User: The target is a fimbrial chaperone protein from Enterobacterales.

Target sequence: MHITQRGLTGALFLCLSTLCNFIVRADSGIHLNQTRVIYSGANSIQNVTIGNQGGQLYLLQSSVQLSLDNSNPAPFMVTPPLARLAANSSNVLRILRQGDTPLPEDRESLFYLSVLAIPSLPGDVSIAEQSRLSMGLRFLLKLFYRPQGLSVTPEQTYCQLQLSQNGHRVRITNPGPYFLTFSQLTLGYQVVDLERYPSMIPPMSYQDYPITQAISQAYWQLITDYGGASARCQSSLLTRREAP

Starting minibinder: DGEVVIELEFNLESKGKKRYFVFKLFVKPVSGKMKYRYEVYDANGELIAKRDKYKKVKSFEEILEDVKKVLKEFL

This is the structural model for those sequences.
């Protein structure tokens, strides 16, 4: 079973996105400065900074995997794949495209960065006086491969969602080339429970959401590349319509 | 589910018995704080505990305190 997490700590001087969204900090003092990674196809390398504000030395084991639940390798490598992260230090992980495996050039692809932090000395997490516990901590973050040459920016796509109503469902179509994740979605007067229903719509795809009665308006905000919420979008609902 | 998933793998040795647990934490942002829910799996991959309702917390340290309480129930 895969581990995912996010952590950005000690980044008070760096993270304006902290005001828009919270940053998860691991109790070990380990943190990441972002909650998602954008790998641009225009670049040969994407950097991710990981910090350790604690006193514990860690060995980091880093890789990119195909999906949240599938640890099989994606066509990326992380260098260094193993690294020491000393107390009160930081390190830069470099993500590189691996091999010539073709990826779609007209849309984003989704993978996951896995960073496993292993204490170099046995961890002493006391649960009871006579018990011994060791803990491994794994961060799993969304990694979006973004091809070069897409005709629109992500920001231009946020309010371009297409909504259609069919019976007791609203279909929300994402016609653009980016994965779009709701931070907030309201259909009519009902706030959608994004803890129960899917919050992410893949490129050139859709999600269906139940409704109890016909609606005339919808409102939403999306998660930006920096982890914050977008400006609020609004749409009127028309008769059922599917985007090509 | 969740914006970030965090897995905590525990190897617990108590009274001559070794046990393995994985906590799968589903974490989302909420107005400058966070909320989470969890699932706990044993070595066979079977779900042995969960909290379906998200809980608002101020920090990851609060999550770890909750995790410690759950682990003690398996001792």
């Amino acid at each position: 079973m895969h581990i995912t997490q996010r952590g950005l700590t000690g980044a008070l001087f760096l993270c304006l996105s902290t005001l828009c969204n919270f940053i998860v900090r691991a109790d070990s003092g380990i943190h990441l400065n972002q909650t998602r990674v954008i790998y641009s196809g225009a670049n040969s390398i994407q950097n991710v900074t990981i910090g350790n504000q604690g006193g514990q030395l860690y060995l980091l084991q880093s890789s990119v995997q195909l999906s949240l639940d599938n640890s099989n390798p994606a066509p990326f490598m992380v260098t260094p794949p193993l690294a020491r992260l000393a107390a009160n230090s930081s390190n830069v992980l470099r993500i590189l495209r691996q091999g010539d495996t073709p990826l779609p050039e007209d849309r984003e692809s989704l993978f996951y960065l896995s960073v496993l932090a292993i204490p170099s000395l046995p961890g002493d997490v006391s649960i009871a006086e006579q018990s011994r516990l060791s803990m491994g901590l794994r961060f799993l973050l969304k990694l979006f491969y973004r091809p070069q040459g897409l005709s629109v920016t992500p920001e231009q796509t946020y309010c371009q969602l297409q909504l259609s109503q069919n019976g007791h469902r609203v279909r929300i179509t994402n016609p653009g080339p980016y994965f779009l994740t709701f931070s907030q979605l309201t259909l009519g007067y009902q706030v959608v429970d994004l803890e129960r229903y899917p919050s992410m719509i893949p490129p050139m795809s859709y999600q269906d959401y139940p409704i109890t009665q016909a609606i005339s308006q919808a409102y939403w905000q999306l998660i930006t590349d920096y982890g914050g919420a977008s400006a609020r979008c609004q749409s009127s609902l028309l008769t059922r319509r599917e985007a090509p | 589910d969740g914006e970030v998933v965090i897995e905590l793998e525990f190897n617990l040795e108590s009274k001559g018995k070794k046990r393995y647990f994985v906590f799968k934490l589903f974490v989302k942002p909420v107005s400058g704080k966070m909320k989470y829910r969890y699932e706990v799996y044993d070595a066979n991959g079977e779900l042995i505990a969960k909290r379906d309702k998200y809980k608002k917390v101020k920090s990851f340290e609060e999550i770890l305190e909750d995790v410690k309480k759950v682990l003690k129930e398996f001792l």

Structures and binding outcomes alike are computer predictions here, not measurements.

The first mutant has glutamine in place of Asp1, which grazes the target's Glu195, and isoleucine in place of Leu12, which packs on the target's Leu133. What outcome would you anticipate?

Model: Essentially no change in predicted binding, so the starting design remains the current lead. Gln1 stays at the fringe and Ile12 still rests on the target's Leu133, suggesting that either greasy side chain serves.

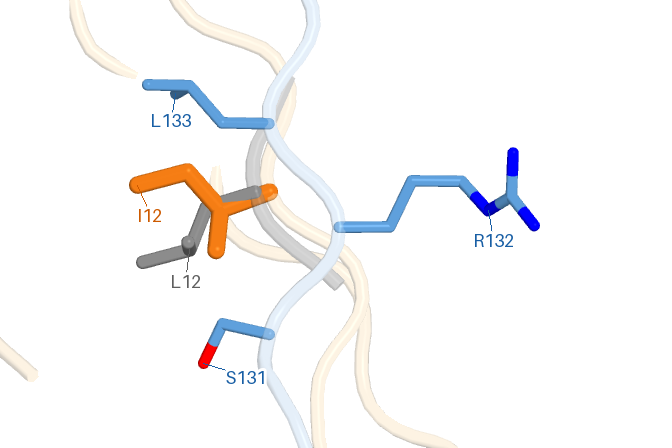
Isoleucine in place of Leu12 near the target's Leu133, with the old side chain gray, the new one orange and target residues blue. In every panel, a dashed line is a polar contact in that particular model; the text goes by what most predictions agree on, which may be fewer bonds.

User: Glu7 forms a backbone hydrogen bond with the target's Arg138. How does glycine in place of Glu7 stack up against the current lead?

Model: Behind it in the predictions, with no reliable bound position. Glycine can make the same bond, but its flexibility probably unsettles the binder's first strand, which pairs with the target here.

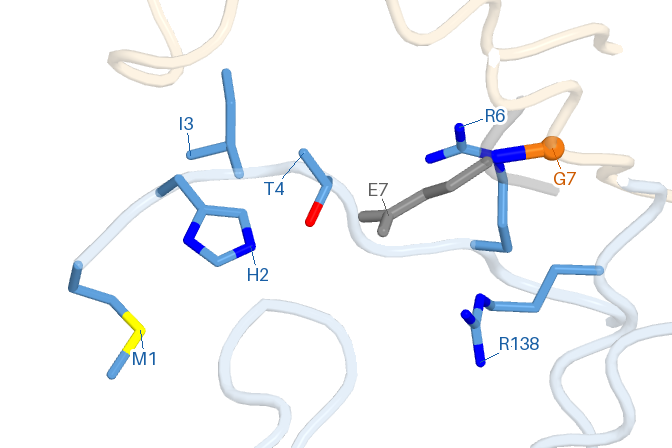
Glycine in place of Glu7, with the target's Thr4, Arg6 and Arg138.

User: Val4 brushes the target's Thr35 and Leu140, and Met34 packs on its Phe22. Assess whether glutamine in place of Val4, with isoleucine in place of Met34, damages binding.

Model: It does; predicted binding suffers, and the binder's placement becomes uncertain. A polar glutamine may suit these partly greasy surroundings poorly, but either mutation could be responsible.

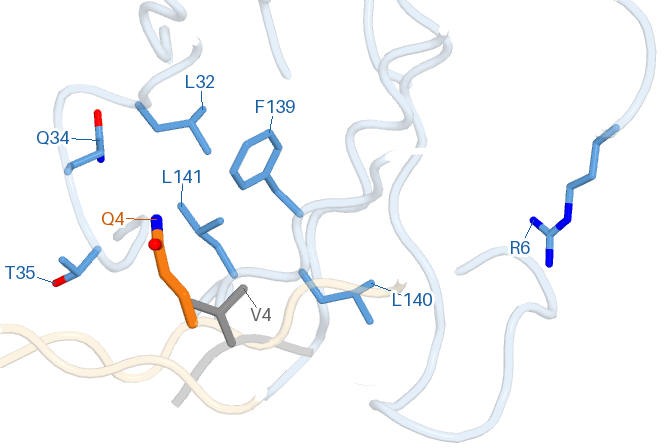
Glutamine in place of Val4, with the target's Thr35, Phe139 and Leu141.

User: Ile6 lightly touches the target's Val24, Leu137 and Arg138. What would you expect from tryptophan in place of Ile6?

Model: A predicted decline, and no trustworthy complex emerges. The large ring may simply not fit.

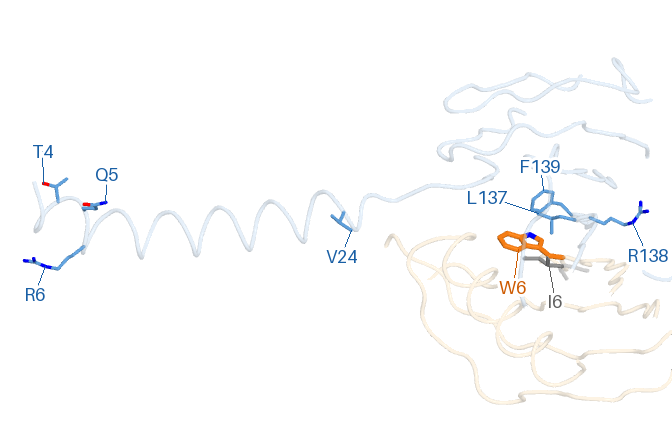
Tryptophan in place of Ile6, with the target's Val24, Leu137 and Phe139.

User: Take lysine in place of Glu7, isoleucine in place of Lys28 and glutamate in place of Lys72. Glu7 and Lys28 hydrogen-bond to the target's backbone at Arg138 and Leu194 respectively, while Lys72 has no lasting contact. How does this mutant compare?

Model: It is predicted to come out ahead, and becomes the current lead. The binder shifts, with Lys7 keeping the backbone bond and packing on the target's Leu140. Glu72 meets the target's Leu16, while Ile28 loses contact. The added packing may help, though no single mutation can be credited.

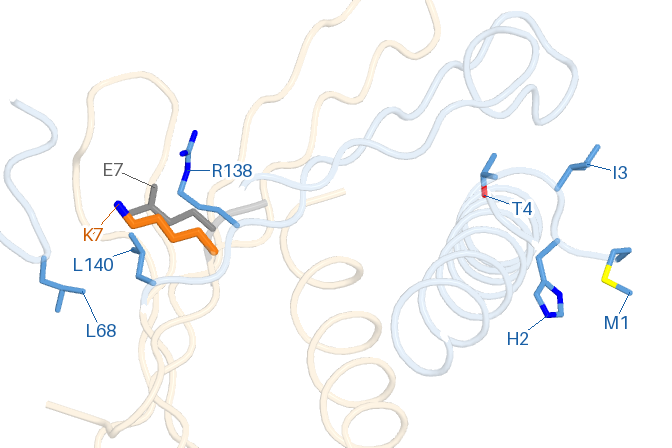
Lysine in place of Glu7, with the target's Leu68, Arg138 and Leu140.

User: Glu3 forms salt bridges with the target's Arg36 and Lys142. Does aspartate in place of Glu3 damage binding?

Model: It does; modelled binding weakens. Asp3 bridges only to the target's Arg36. The charge is the same, so the shorter reach is the likely cause.

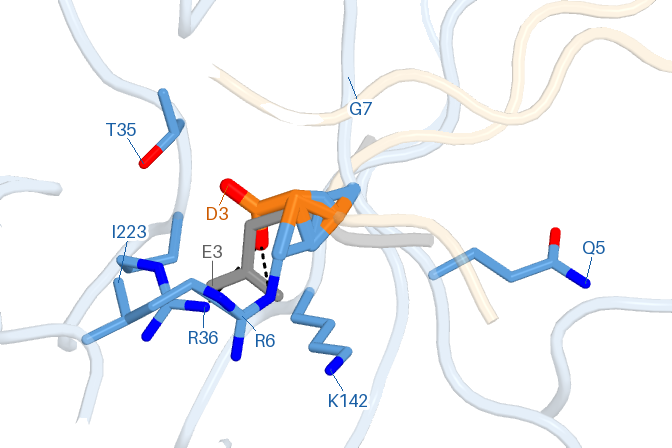
Aspartate in place of Glu3, with the target's Arg36, Lys142 and Ile223.

User: Val5 packs on the target's Leu68 and Leu140, and pairs with the latter's backbone. What do you anticipate from tryptophan in place of Val5?

Model: A predicted improvement, making this the current lead. Trp5 keeps those contacts and also lies against the target's Lys142. Its broad ring probably covers more of the nonpolar surface offered by the leucines and the lysine's carbon chain.

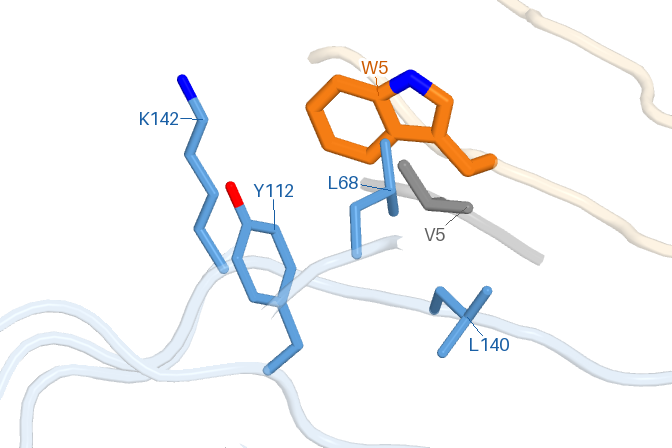
Tryptophan in place of Val5, with the target's Leu68, Tyr112, Leu140 and Lys142.

User: Asp1 now just brushes the target's Ile223 and Gly227. Where does glutamate in place of Asp1 stand?

Model: Behind the current lead in predicted binding. The binder shifts and Glu1 grazes the target's Glu195. Like charges might repel, but such faint contacts don't really explain the decline.

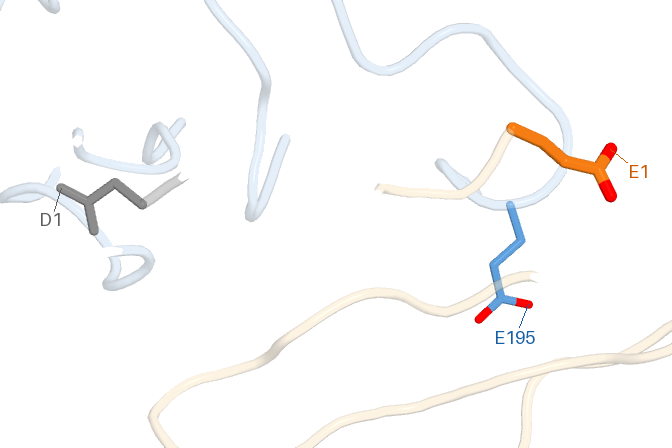
Glutamate in place of Asp1 near the target's Glu195, with the old binder laid onto the new pose.

User: Gly2 has a backbone bond with the target's Gly227, and Lys35 a salt bridge with its Glu195. Is binding harmed by alanine in place of Gly2 plus arginine in place of Lys35?

Model: It isn't; predicted binding improves, and both carry forward. Arg35 keeps the bridge, while Ala2 gives up the backbone bond and skims the target's Lys142. The binder's Asp1, Glu3 and Val4 gain contacts with the target's Leu194, Ile223 and Leu141 respectively. That reseating may be the benefit, whichever mutation causes it.

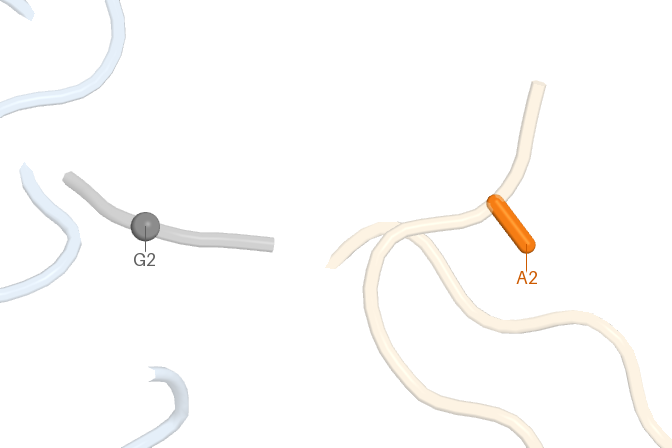
Alanine in place of Gly2, with the old binder laid onto the new pose and no target residue near enough to draw.

User: Glu3 now bridges the target's Arg36 and Lys142 and packs on its Lys142 and Ile223. What would aspartate in place of Glu3 do in this setting?

Model: Lower the predicted binding. Both salt bridges survive, but Asp3 and the binder's Val30 lose their packing on the target's Ile223. Glutamate's extra carbon seems to let it engage more of this site.

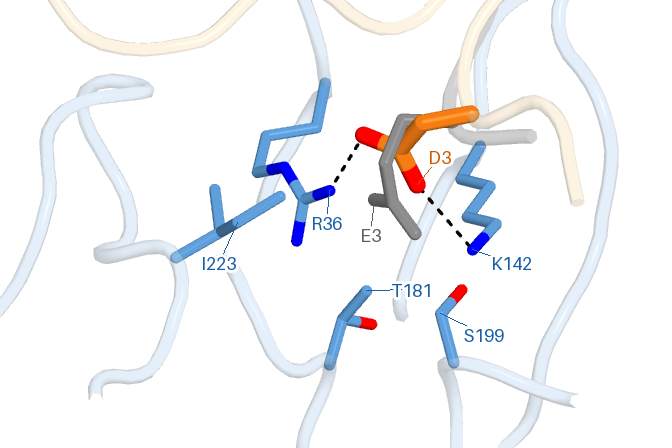
Aspartate in place of Glu3, with the target's Arg36, Lys142 and Ile223.

User: Combine aspartate in place of that same Glu3 with valine in place of Trp5, which packs on the target's Leu68, Tyr112, Leu140 and Lys142. How does that stack up?

Model: Far behind the current lead, by prediction. Asp3 again loses the target's Ile223, and Val5 packs only on the two leucines. The drop exceeds that from aspartate alone, which supports the value of the tryptophan ring.

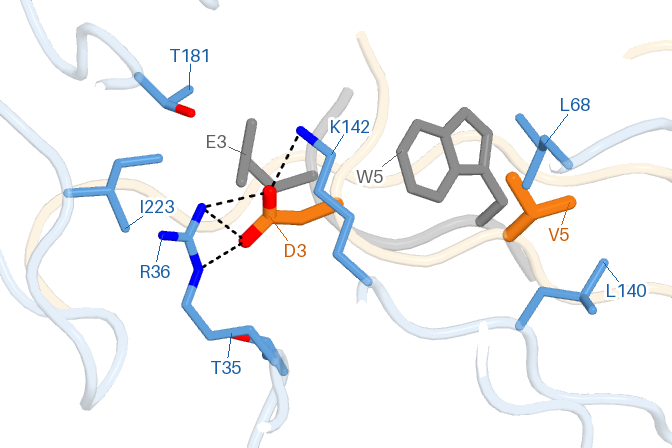
Aspartate in place of Glu3 and valine in place of Trp5, with the target's Arg36, Leu68, Leu140 and Lys142.

User: Glu13 pairs through its backbone with the target's Arg132. Assess whether valine in place of Glu13 hurts binding.

Model: It does; computed binding falls sharply. The backbone bond persists, but the binder shifts and its Glu3, Leu8 and Pro29 lose packing. A negative charge may be welcome near that arginine, though no salt bridge appears there and the contacts leave so large a drop unexplained.

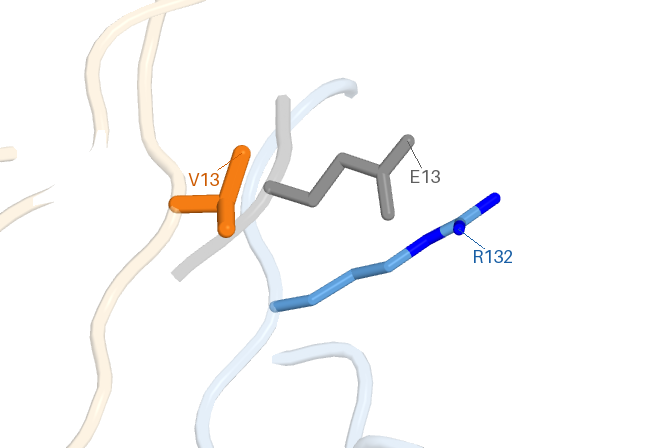
Valine in place of Glu13 near the target's Arg132, with the old binder laid onto the new pose.

User: Lys7 pairs with the backbone of the target's Arg138, and Arg35 bridges to its Glu195. What would you expect from valine in place of Lys7 with tryptophan in place of Arg35?

Model: A predicted improvement, so this becomes the current lead. Val7 keeps the backbone bond. Trp35 packs on the target's Glu195, which also gains contacts with the binder's Asp1, Lys33 and Lys56. Valine's preference for strands and this new cluster could each contribute.

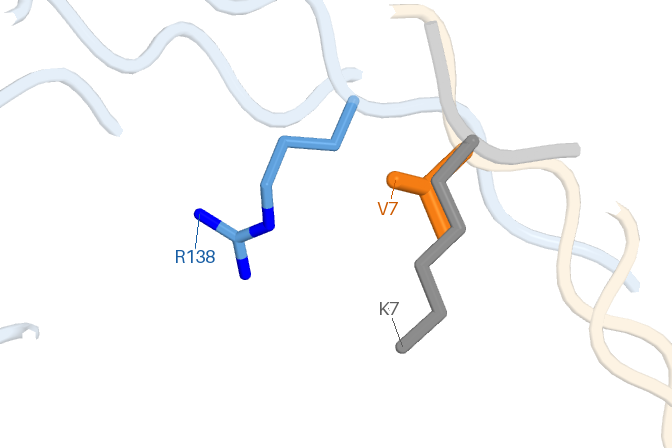
Valine in place of Lys7, beside the target's Arg138.

User: Leu64, in the binder's helix, packs on the target's Leu16. How does asparagine in place of Leu64 compare?

Model: Roughly level in the predictions, so the current lead stays. Asn64 meets the target's Val24 instead, and the helix loses some packing on the target's Leu8 and Leu12. Those contacts apparently count for little.

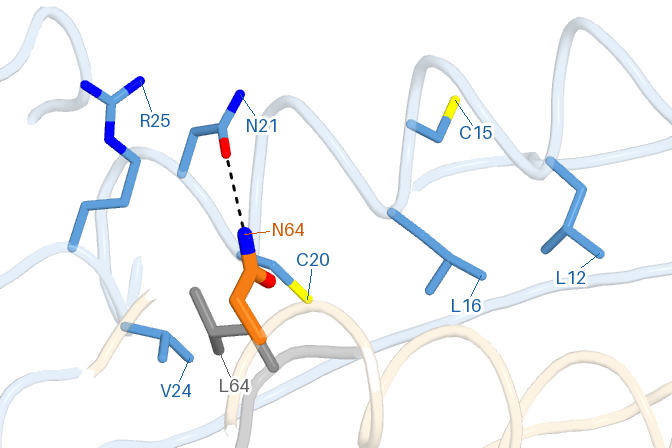
Asparagine in place of Leu64, with the target's Leu12, Leu16 and Val24.

User: Asp1 bonds to the backbone of the target's Leu194 and Glu195, Ala2 skims its Lys142, and Lys56 bridges to its Asp193 and Glu195. Is binding damaged by asparagine in place of Asp1, glycine in place of Ala2 and proline in place of Lys56?

Model: It is; predicted binding suffers. Asn1 still bonds to that target loop and Gly2 remains marginal, but Pro56 forms neither salt bridge. Losing a positive charge beside two acids is a plausible cause, though it isn't isolated.

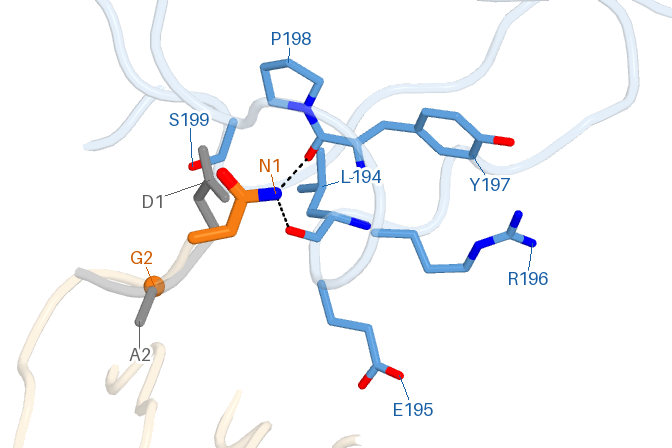
Asparagine in place of Asp1 and glycine in place of Ala2, with the target's Leu194, Glu195 and Tyr197.

User: Suppose asparagine in place of Asp1 comes instead with lysine in place of Leu64, the residue against the target's Leu16. What do you anticipate?

Model: Essentially no predicted change, and neither is kept. Asn1 bonds to the target's backbone at Leu194, Glu195 and Tyr197, while Lys64 finds no stable partner. Asparagine looks tolerated, which points to position 2 or 56 for the previous decline.

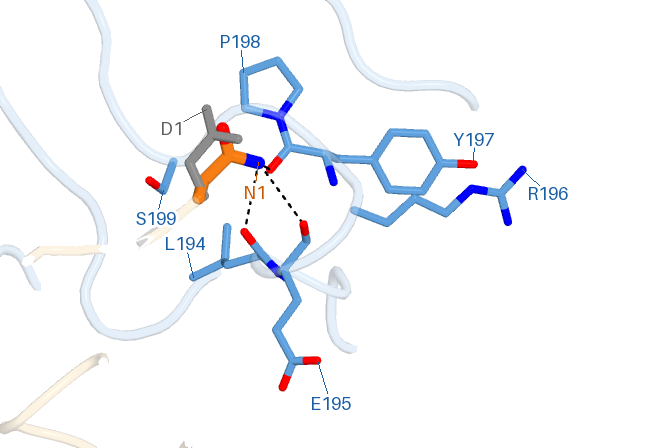
Asparagine in place of Asp1, with the target's Leu194, Glu195 and Tyr197.

User: Ala2 hardly meets the target, whereas Glu3 has its two salt bridges and packs on the target's Lys142 and Ile223. How does leucine in place of Ala2 with asparagine in place of Glu3 fare?

Model: It is predicted to fall far behind. Leu2's backbone bonds to the target's Lys142, but Asn3 keeps only the Ile223 packing, and the binder's Asp1 loses its backbone bonds. The missing charge probably matters, although leucine may share the blame.

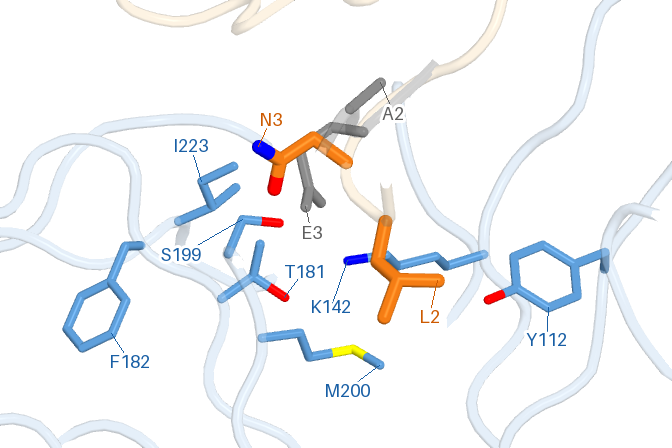
Asparagine in place of Glu3 and leucine in place of Ala2, with the target's Tyr112, Lys142 and Ile223.

User: Assess whether tryptophan in place of Leu64, which rests on the target's Leu16, damages binding.

Model: It doesn't; predicted binding is stable, and the current lead stays. Trp64 packs on the target's Asp27 and Met135 instead. Since small, charged and bulky replacements all come out level, this position seems permissive.

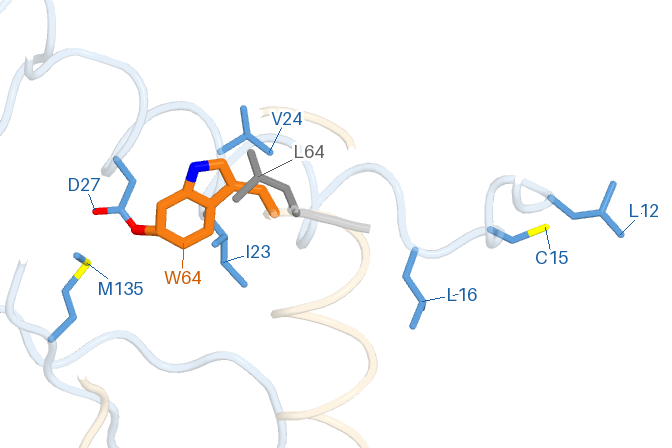
Tryptophan in place of Leu64, with the target's Leu16, Asp27 and Met135.

User: Which design is best overall, and what does this target want?

Model: The current lead, which carries Ala2, Trp5, Val7, Ile28, Trp35 and Glu72. It has a confidently modelled interface and is predicted to bind far better than the starting design.

Final sequence: DAEVWIVLEFNLESKGKKRYFVFKLFVIPVSGKMWYRYEVYDANGELIAKRDKYKKVKSFEEILEDVKKVLEEFL

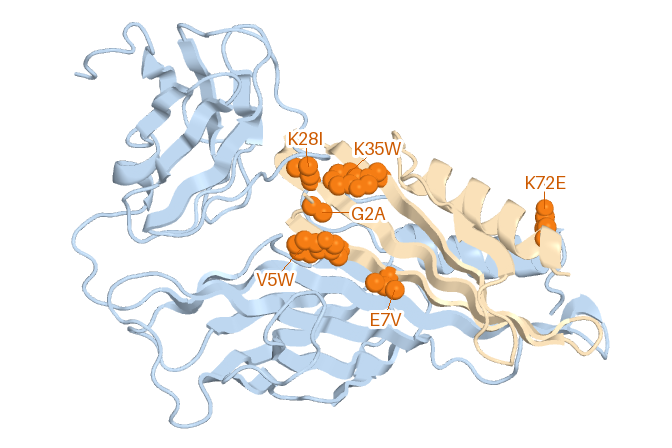
The final complex, with the target pale blue, the binder pale orange and side chains that differ from the start as orange spheres.

The predictions favor a strand whose backbone, at binder positions 5, 7, 9, 11 and 13, pairs with the target from Leu140 back to Arg132. Between these, the binder's Ile6, Leu8, Phe10 and Leu12 lay nonpolar side chains on the target's Phe139, Leu137, Met135 and Leu133.

The clearest preferences are a broad ring at position 5, over the target's Leu68, Tyr112, Leu140 and Lys142, and a long acid at position 3, reaching its Arg36, Lys142 and Ile223. Glu13 is also worth keeping, for less clear reasons. More tentatively, the predictions favor Trp35 and Lys56 at the target's acidic loop around Glu195, while binder position 64 accepts varied side chains.

They disfavor shortening or neutralizing the binder's Glu3, shrinking Trp5, and placing glutamate at position 1, tryptophan at 6, glycine at 7 or valine at 13.